Side-chain replacements in a nanobody against a DUF3081 protein

The target is a DUF3081 domain-containing protein from Thalassotalea.

Target sequence: MENLIDNKLALTAFERITRLGEKTDTGYQFQGVSAWQDYDGYTCFLGYNDVTMTLMFHGKYDIEYSTSDSLKQFMKKINLICAD

Starting nanobody, numbered sequentially along the chain: QVQLVESGGGSVQAGGSLRLSCAASGRTSSILMVAWFRQAPGKERENVAVIMIRSGNTYYAESVKGRFTISRDNAKNTVYLQMNSLKPEDTAVYYCAAYERAYDSSGTFYVERYWGQGTQVTVSS

A model of the two together, with the target as the first chain:
Amino acid sequence: MENLIDNKLALTAFERITRLGEKTDTGYQFQGVSAWQDYDGYTCFLGYNDVTMTLMFHGKYDIEYSTSDSLKQFMKKINLICAD
Amino acid sequence: QVQLVESGGGSVQAGGSLRLSCAASGRTSSILMVAWFRQAPGKERENVAVIMIRSGNTYYAESVKGRFTISRDNAKNTVYLQMNSLKPEDTAVYYCAAYERAYDSSGTFYVERYWGQGTQVTVSS
Repeated sequence: MENLIDNKLALTAFERITRLGEKTDTGYQFQGVSAWQDYDGYTCFLGYNDVTMTLMFHGKYDIEYSTSDSLKQFMKKINLICAD
Repeated sequence: QVQLVESGGGSVQAGGSLRLSCAASGRTSSILMVAWFRQAPGKERENVAVIMIRSGNTYYAESVKGRFTISRDNAKNTVYLQMNSLKPEDTAVYYCAAYERAYDSSGTFYVERYWGQGTQVTVSS
């Protein structure tokens, strides 16, 4: 399940959301996906509905989600953001 | 909404061990992860270890791999940092941080970060 999205794709999405997206009080939002960065810890977050993807140092990541459908919708949004 | 209290710091000789605790109170059900950071005098704060609360996955800075272990006791809402084979270079104030899933007034997801007040660790040669 976790192998449906690779780290490079997620990092690309993060970069696009922070460059093209709207600044919010807490981070950035682009096409419904939120991005937040922890400068002190080099940790980045992507959020969409009930899905949270945590991007950590050295290419490590973790994804929390409620259902496989939620994860699939998240993947769809990430792929659309990266296809630009 | 989340309060963090660190404990367990102190002074120890090189090669010794300490166990730090980070006790969480308040609304802890939305905590995604807990991290330990440290800051030595004259240096920038650095991430030392991370535990993802739901999955239990852990991650470590290269400088502490094999010596430090982060763990949790969900029944007590407490995260621990077991520090073994301590070196003078580990001397620092250690902070825990909790990361909570949250939503702003527009319903947009973000992560709220809470800090403890820190606990001093001193390792003498």

All structures and effects on binding described here are computed predictions, not measurements.

1. With the starting nanobody as the template, the first mutant has valine in place of Tyr99, a CDR3 residue that packs against target Trp36, Asp38 and Phe45 and hydrogen-bonds to Asp38. Predicted affinity falls. No reliable binding pose emerges, but valine is probably too short to cover this aromatic patch.

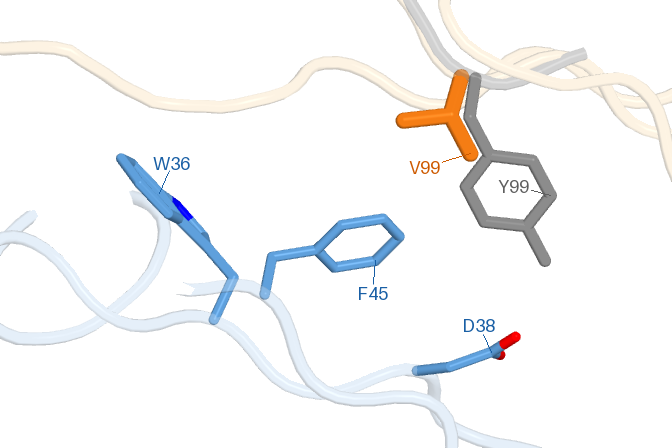
Valine in place of Tyr99 beside target Trp36, Asp38 and Phe45, with the old side chain gray, the new one orange and target residues blue. In every panel, a dashed line is a polar contact in that particular model; only those that persist from model to model count as bonds in the text.

2. This mutant combines tyrosine in place of Leu32 (CDR1), aspartate in place of Met52 (CDR2) and methionine in place of Val111 (CDR3). On the target, Leu32 touches Thr52; Met52 touches Thr54, Met56 and Asp62; and Val111 touches Trp36 and Phe45. The combination is expected to reduce affinity. Repulsion between the new aspartate and target Asp62 is plausible, though no replacement is tested alone.

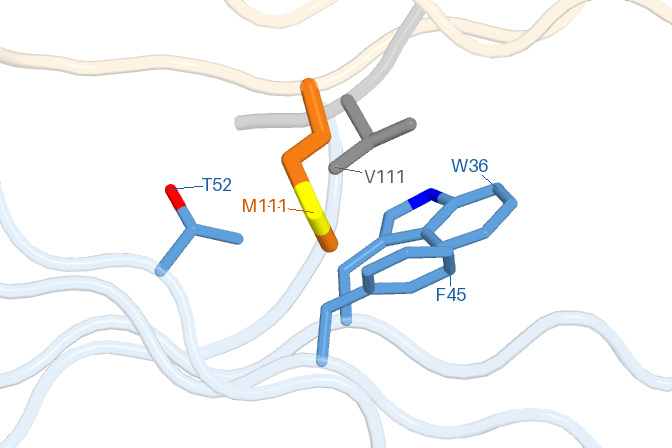
Methionine in place of Val111, overlaid on the template's pose, with target Trp36, Phe45 and Thr52.

3. Phenylalanine stands in place of Arg113, a CDR3 residue that forms salt bridges with target Asp38 and Asp40. Predicted affinity drops. The ring's position is uncertain, but its lack of any polar group may suit this acidic loop poorly.

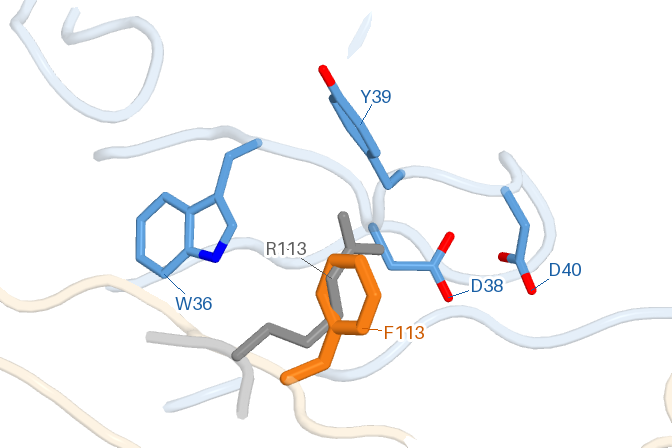
Phenylalanine in place of Arg113, near target Asp38, Tyr39 and Asp40.

4. In CDR3, Phe109 rests against target Ser34, Gly47 and Thr52. With serine in place of Phe109, predicted affinity falls. Serine presumably cannot fill the space over these small residues as a ring does.

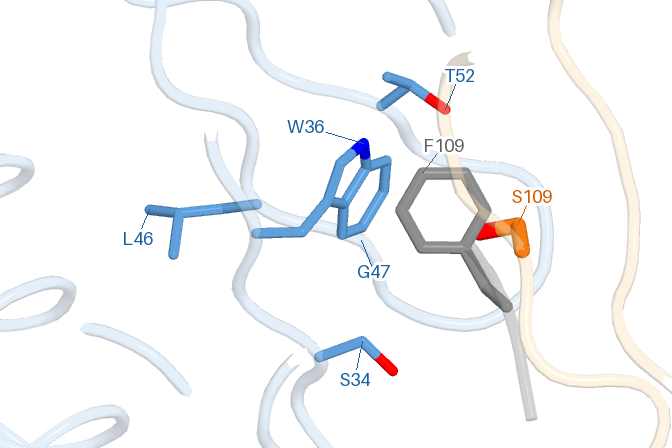
Serine in place of Phe109, near target Ser34, Gly47 and Thr52.

5. Leucine in place of Arg54 (CDR2) accompanies valine in place of Arg101 (CDR3) and tyrosine in place of Phe109. Arg54 touches target Glu64 and hydrogen-bonds to the Tyr65 backbone, while Arg101 hydrogen-bonds to target Thr52 and the Asn49 backbone. Together the replacements are expected to reduce affinity. Losing the arginines' hydrogen bonds could matter, but the effects cannot be separated.

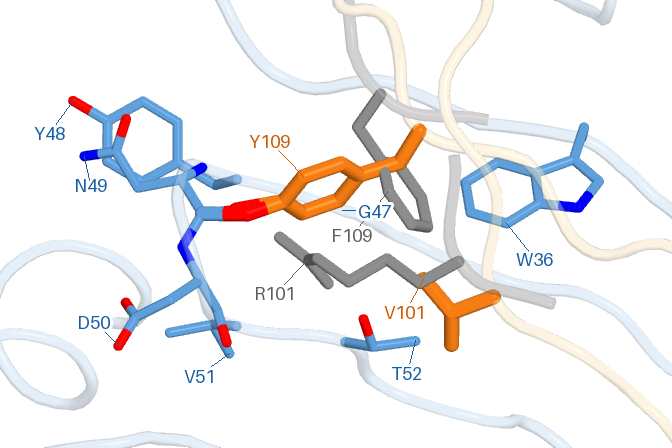
Tyrosine in place of Phe109 and valine in place of Arg101, near target Gly47, Asn49 and Thr52.

6. Phenylalanine in place of Arg101 alters only the side chain that bonds to target Asn49 and Thr52. Predicted affinity declines. The likely cause is that phenylalanine cannot donate those hydrogen bonds.

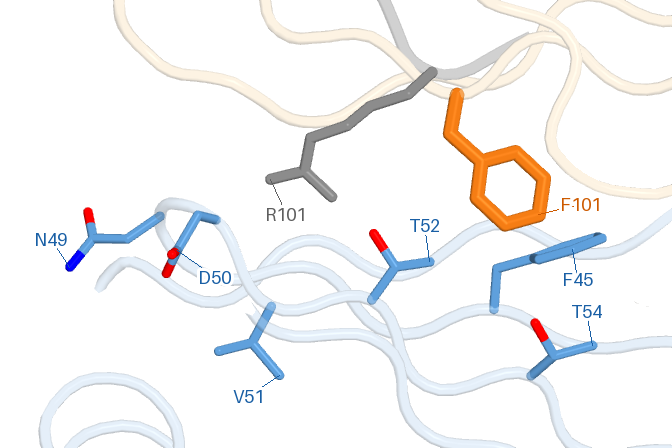
Phenylalanine in place of Arg101, near target Asn49 and Thr52.

7. Aspartate goes in place of Tyr99, whose ring lies against target Trp36, Asp38 and Phe45. This is expected to reduce affinity. Aspartate probably gives up the ring's packing while bringing negative charge near target Asp38.

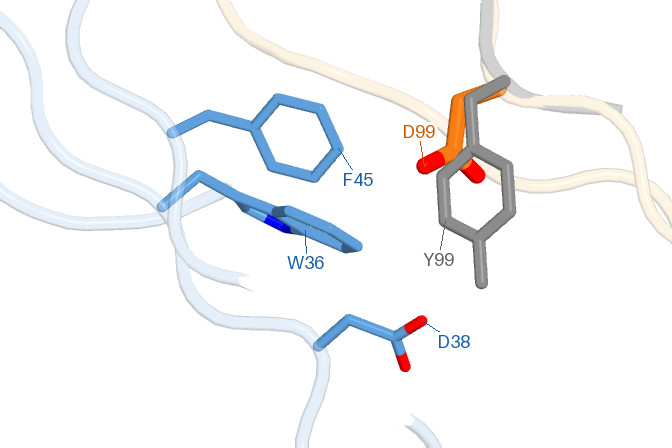
Aspartate in place of Tyr99, overlaid on the template's pose, with target Trp36, Asp38 and Phe45.

8. This mutant carries lysine in place of Ser55 (CDR2), asparagine in place of Phe109 and threonine in place of Tyr110 (CDR3). Ser55 hydrogen-bonds to target Asp62, Phe109 covers the patch around target Gly47, and Tyr110 touches target Thr26. Predicted affinity falls. Loss of the Phe109 ring may contribute, as in mutant 4, although the other replacements could too.

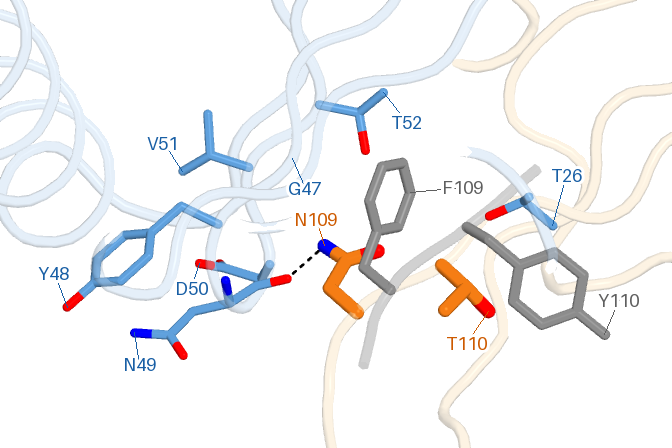
Asparagine in place of Phe109 and threonine in place of Tyr110, near target Thr26, Gly47 and Thr52.

9. Glycine in place of Tyr110 removes the side chain lying against target Thr26. Predicted affinity rises, and this mutant becomes the template. Gly110 only grazes Thr26, but the nanobody framework gains contacts: Phe37 and Arg45 with target Tyr42, and Asn47 with target Phe57. Meanwhile Leu32 and Arg54 lose their packing against target Thr52 and Glu64, respectively, and Ser55 its hydrogen bond to target Asp62. A smaller, more flexible residue may let the nanobody settle differently.

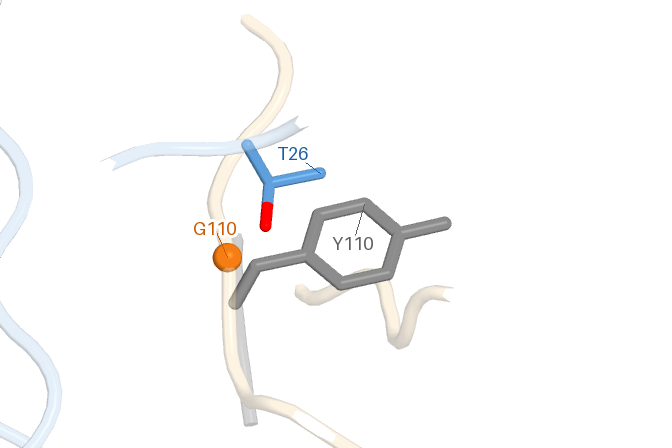
Glycine in place of Tyr110, near target Thr26.

10. Histidine is put in place of Tyr99, which in this template contacts target Trp36 and Phe45. Predicted affinity falls sharply. There is no dependable pose to inspect, but a smaller, more polar ring may pack poorly here.

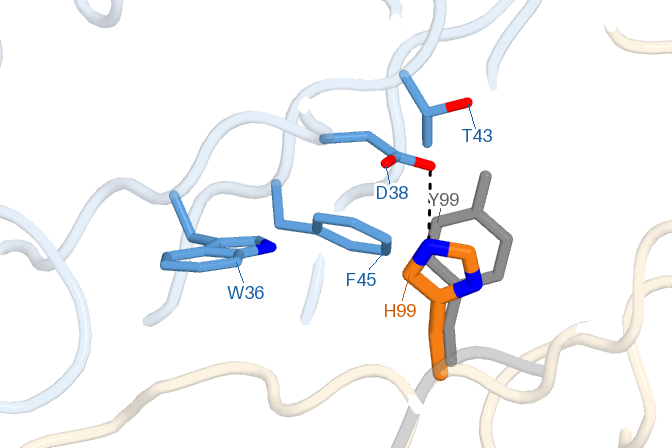
Histidine in place of Tyr99, near target Trp36, Asp38 and Phe45.

11. Methionine in place of Leu32 joins arginine in place of Tyr99 and tryptophan in place of Arg113. Leu32 touches target Phe45, Tyr99 touches target Trp36 and Phe45, and Arg113 pairs with target Asp38 and Asp40. The set is expected to reduce affinity greatly. Losing Tyr99 is a reasonable suspect, given its single replacements, but need not be the only cause.

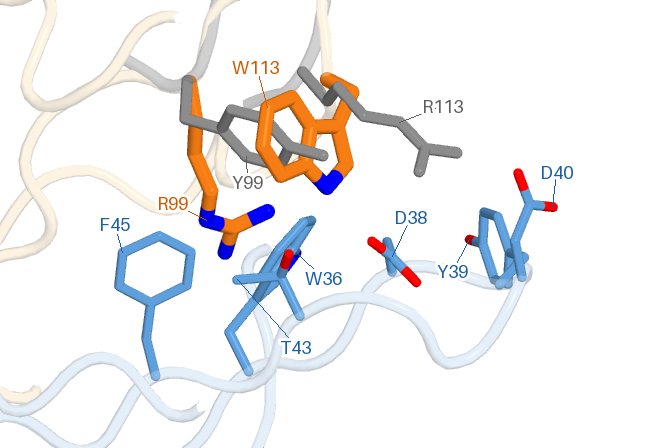
Tryptophan in place of Arg113 and arginine in place of Tyr99, overlaid on the template's pose, with target Trp36, Asp38, Asp40 and Phe45.

12. Valine in place of Arg113 removes the salt-bridge partner of target Asp38 and Asp40. A large fall in predicted affinity follows. A short, nonpolar side chain presumably offers these carboxylates nothing in exchange.

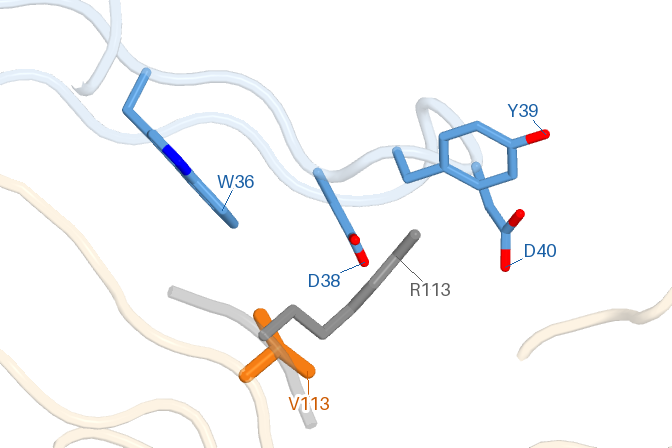
Valine in place of Arg113, near target Asp38, Tyr39 and Asp40.

13. Met33 in CDR1 packs against target Thr43 and Phe45. Phenylalanine in place of Met33 is expected to reduce affinity severely. The rigid ring may not fit where flexible methionine does, though the pose is too uncertain to show a clash.

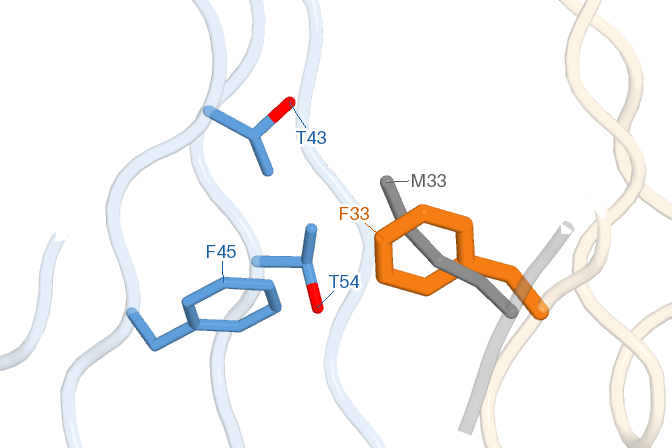
Phenylalanine in place of Met33, near target Thr43, Phe45 and Thr54.

14. Phenylalanine in place of Met52 comes with glycine in place of Ser106 and valine in place of Thr108, the latter pair in CDR3. Met52 now touches target Asp62, Ser106 has no stable partner, and Thr108 touches target Thr24 and Gln29. Predicted affinity rises, and all three replacements enter the template. In a shifted pose, Phe52 covers target Thr54, Met56 and Asp62, and Gly106 brushes target Asn49. Val108 packs against target Trp36 and Gly47 and makes a backbone-to-backbone hydrogen bond with Asn49. Leu32 regains target Thr52 and Arg54 forms a salt bridge with target Glu64, while the framework contacts gained in mutant 9 disappear. Better nonpolar coverage of the target's strands may explain the gain, but no single replacement can be credited.

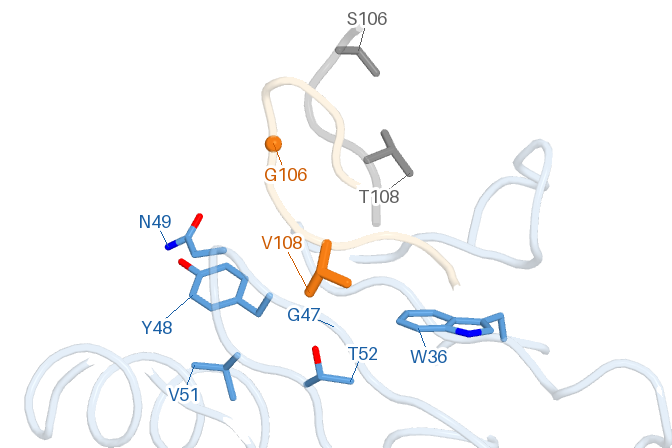
Valine in place of Thr108 and glycine in place of Ser106, with the earlier nanobody overlaid on the mutant's pose, near target Trp36, Gly47 and Asn49.

15. This mutant has arginine in place of Leu32, isoleucine in place of Val108 and arginine in place of Gly110. On the target, Leu32 contacts Phe45, Thr52 and Glu64; Val108 contacts Trp36, Gly47 and Asn49; and Gly110 skims Thr26 and Trp36. Predicted affinity falls steeply. Added bulk and charge may crowd the interface, though which replacement matters is unresolved.

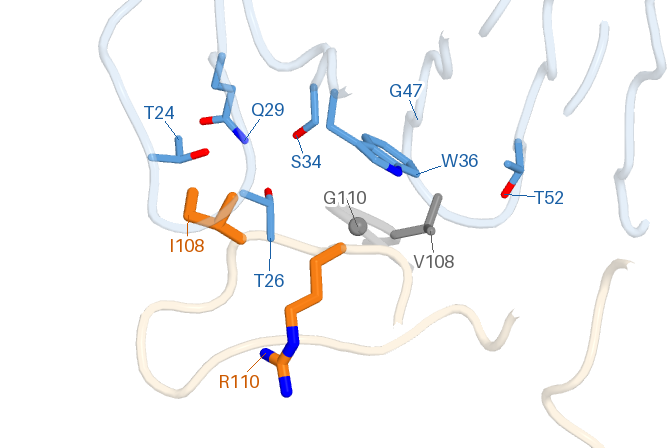
Isoleucine in place of Val108 and arginine in place of Gly110, overlaid on the template's pose, with target Thr26, Trp36 and Gly47.

16. Tyrosine goes in place of Arg113, which in the shifted pose lies against target Tyr39 without its earlier salt bridges. The replacement is expected to enhance affinity and is kept. Tyr113 packs against target Tyr39 and hydrogen-bonds to its backbone and to target Asp38. Tyr99 gains packing with target Phe45, and Trp115 with target Tyr39, while Val50, Val108 and Val111 lose it with target Met56, Gly47 and Phe45, respectively. Tyrosine probably suits this loop by combining a ring with a hydrogen-bonding group, although phenylalanine in mutant 3 is an imperfect comparison because its template differs.

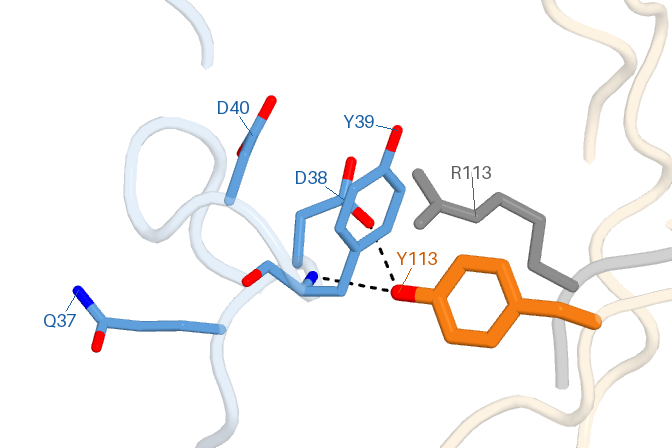
Tyrosine in place of Arg113, near target Asp38, Tyr39 and Asp40.

The best design is mutant 16, which carries Phe52, Gly106, Val108, Gly110 and Tyr113. Its predicted affinity is far above that of the starting nanobody, and its interface is modelled with moderate confidence.

Final sequence: QVQLVESGGGSVQAGGSLRLSCAASGRTSSILMVAWFRQAPGKERENVAVIFIRSGNTYYAESVKGRFTISRDNAKNTVYLQMNSLKPEDTAVYYCAAYERAYDSGGVFGVEYYWGQGTQVTVSS

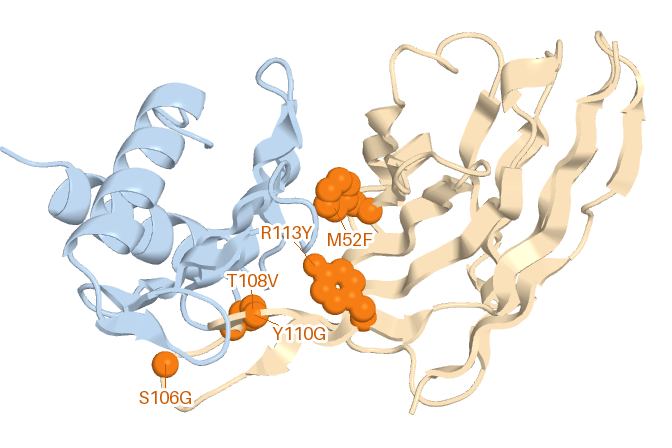
The final complex, with the target pale blue, the nanobody pale orange and side chains that differ from the start as orange spheres.

The predictions favor a binder that covers the target's strands with fitted, largely nonpolar side chains. Nanobody Leu32, Met33 and Tyr99 meet target Phe45; Val108 and Val111 meet target Trp36; and Phe52 and Tyr59 meet target Met56. Around this core they favor polar partners for the acidic residues: Tyr99 and Tyr113 for target Asp38, Ser55 and Asn57 for target Asp62, and Arg101 for target Glu64. In CDR3, glycine is preferred to tyrosine at 110, and the backbone at 106 and 108 bonds to target Asn49.

The predictions disfavor valine, aspartate or histidine at binder position 99, phenylalanine at 33 or 101, serine at 109, and side chains at 113 that cannot hydrogen-bond to the target's acidic loop.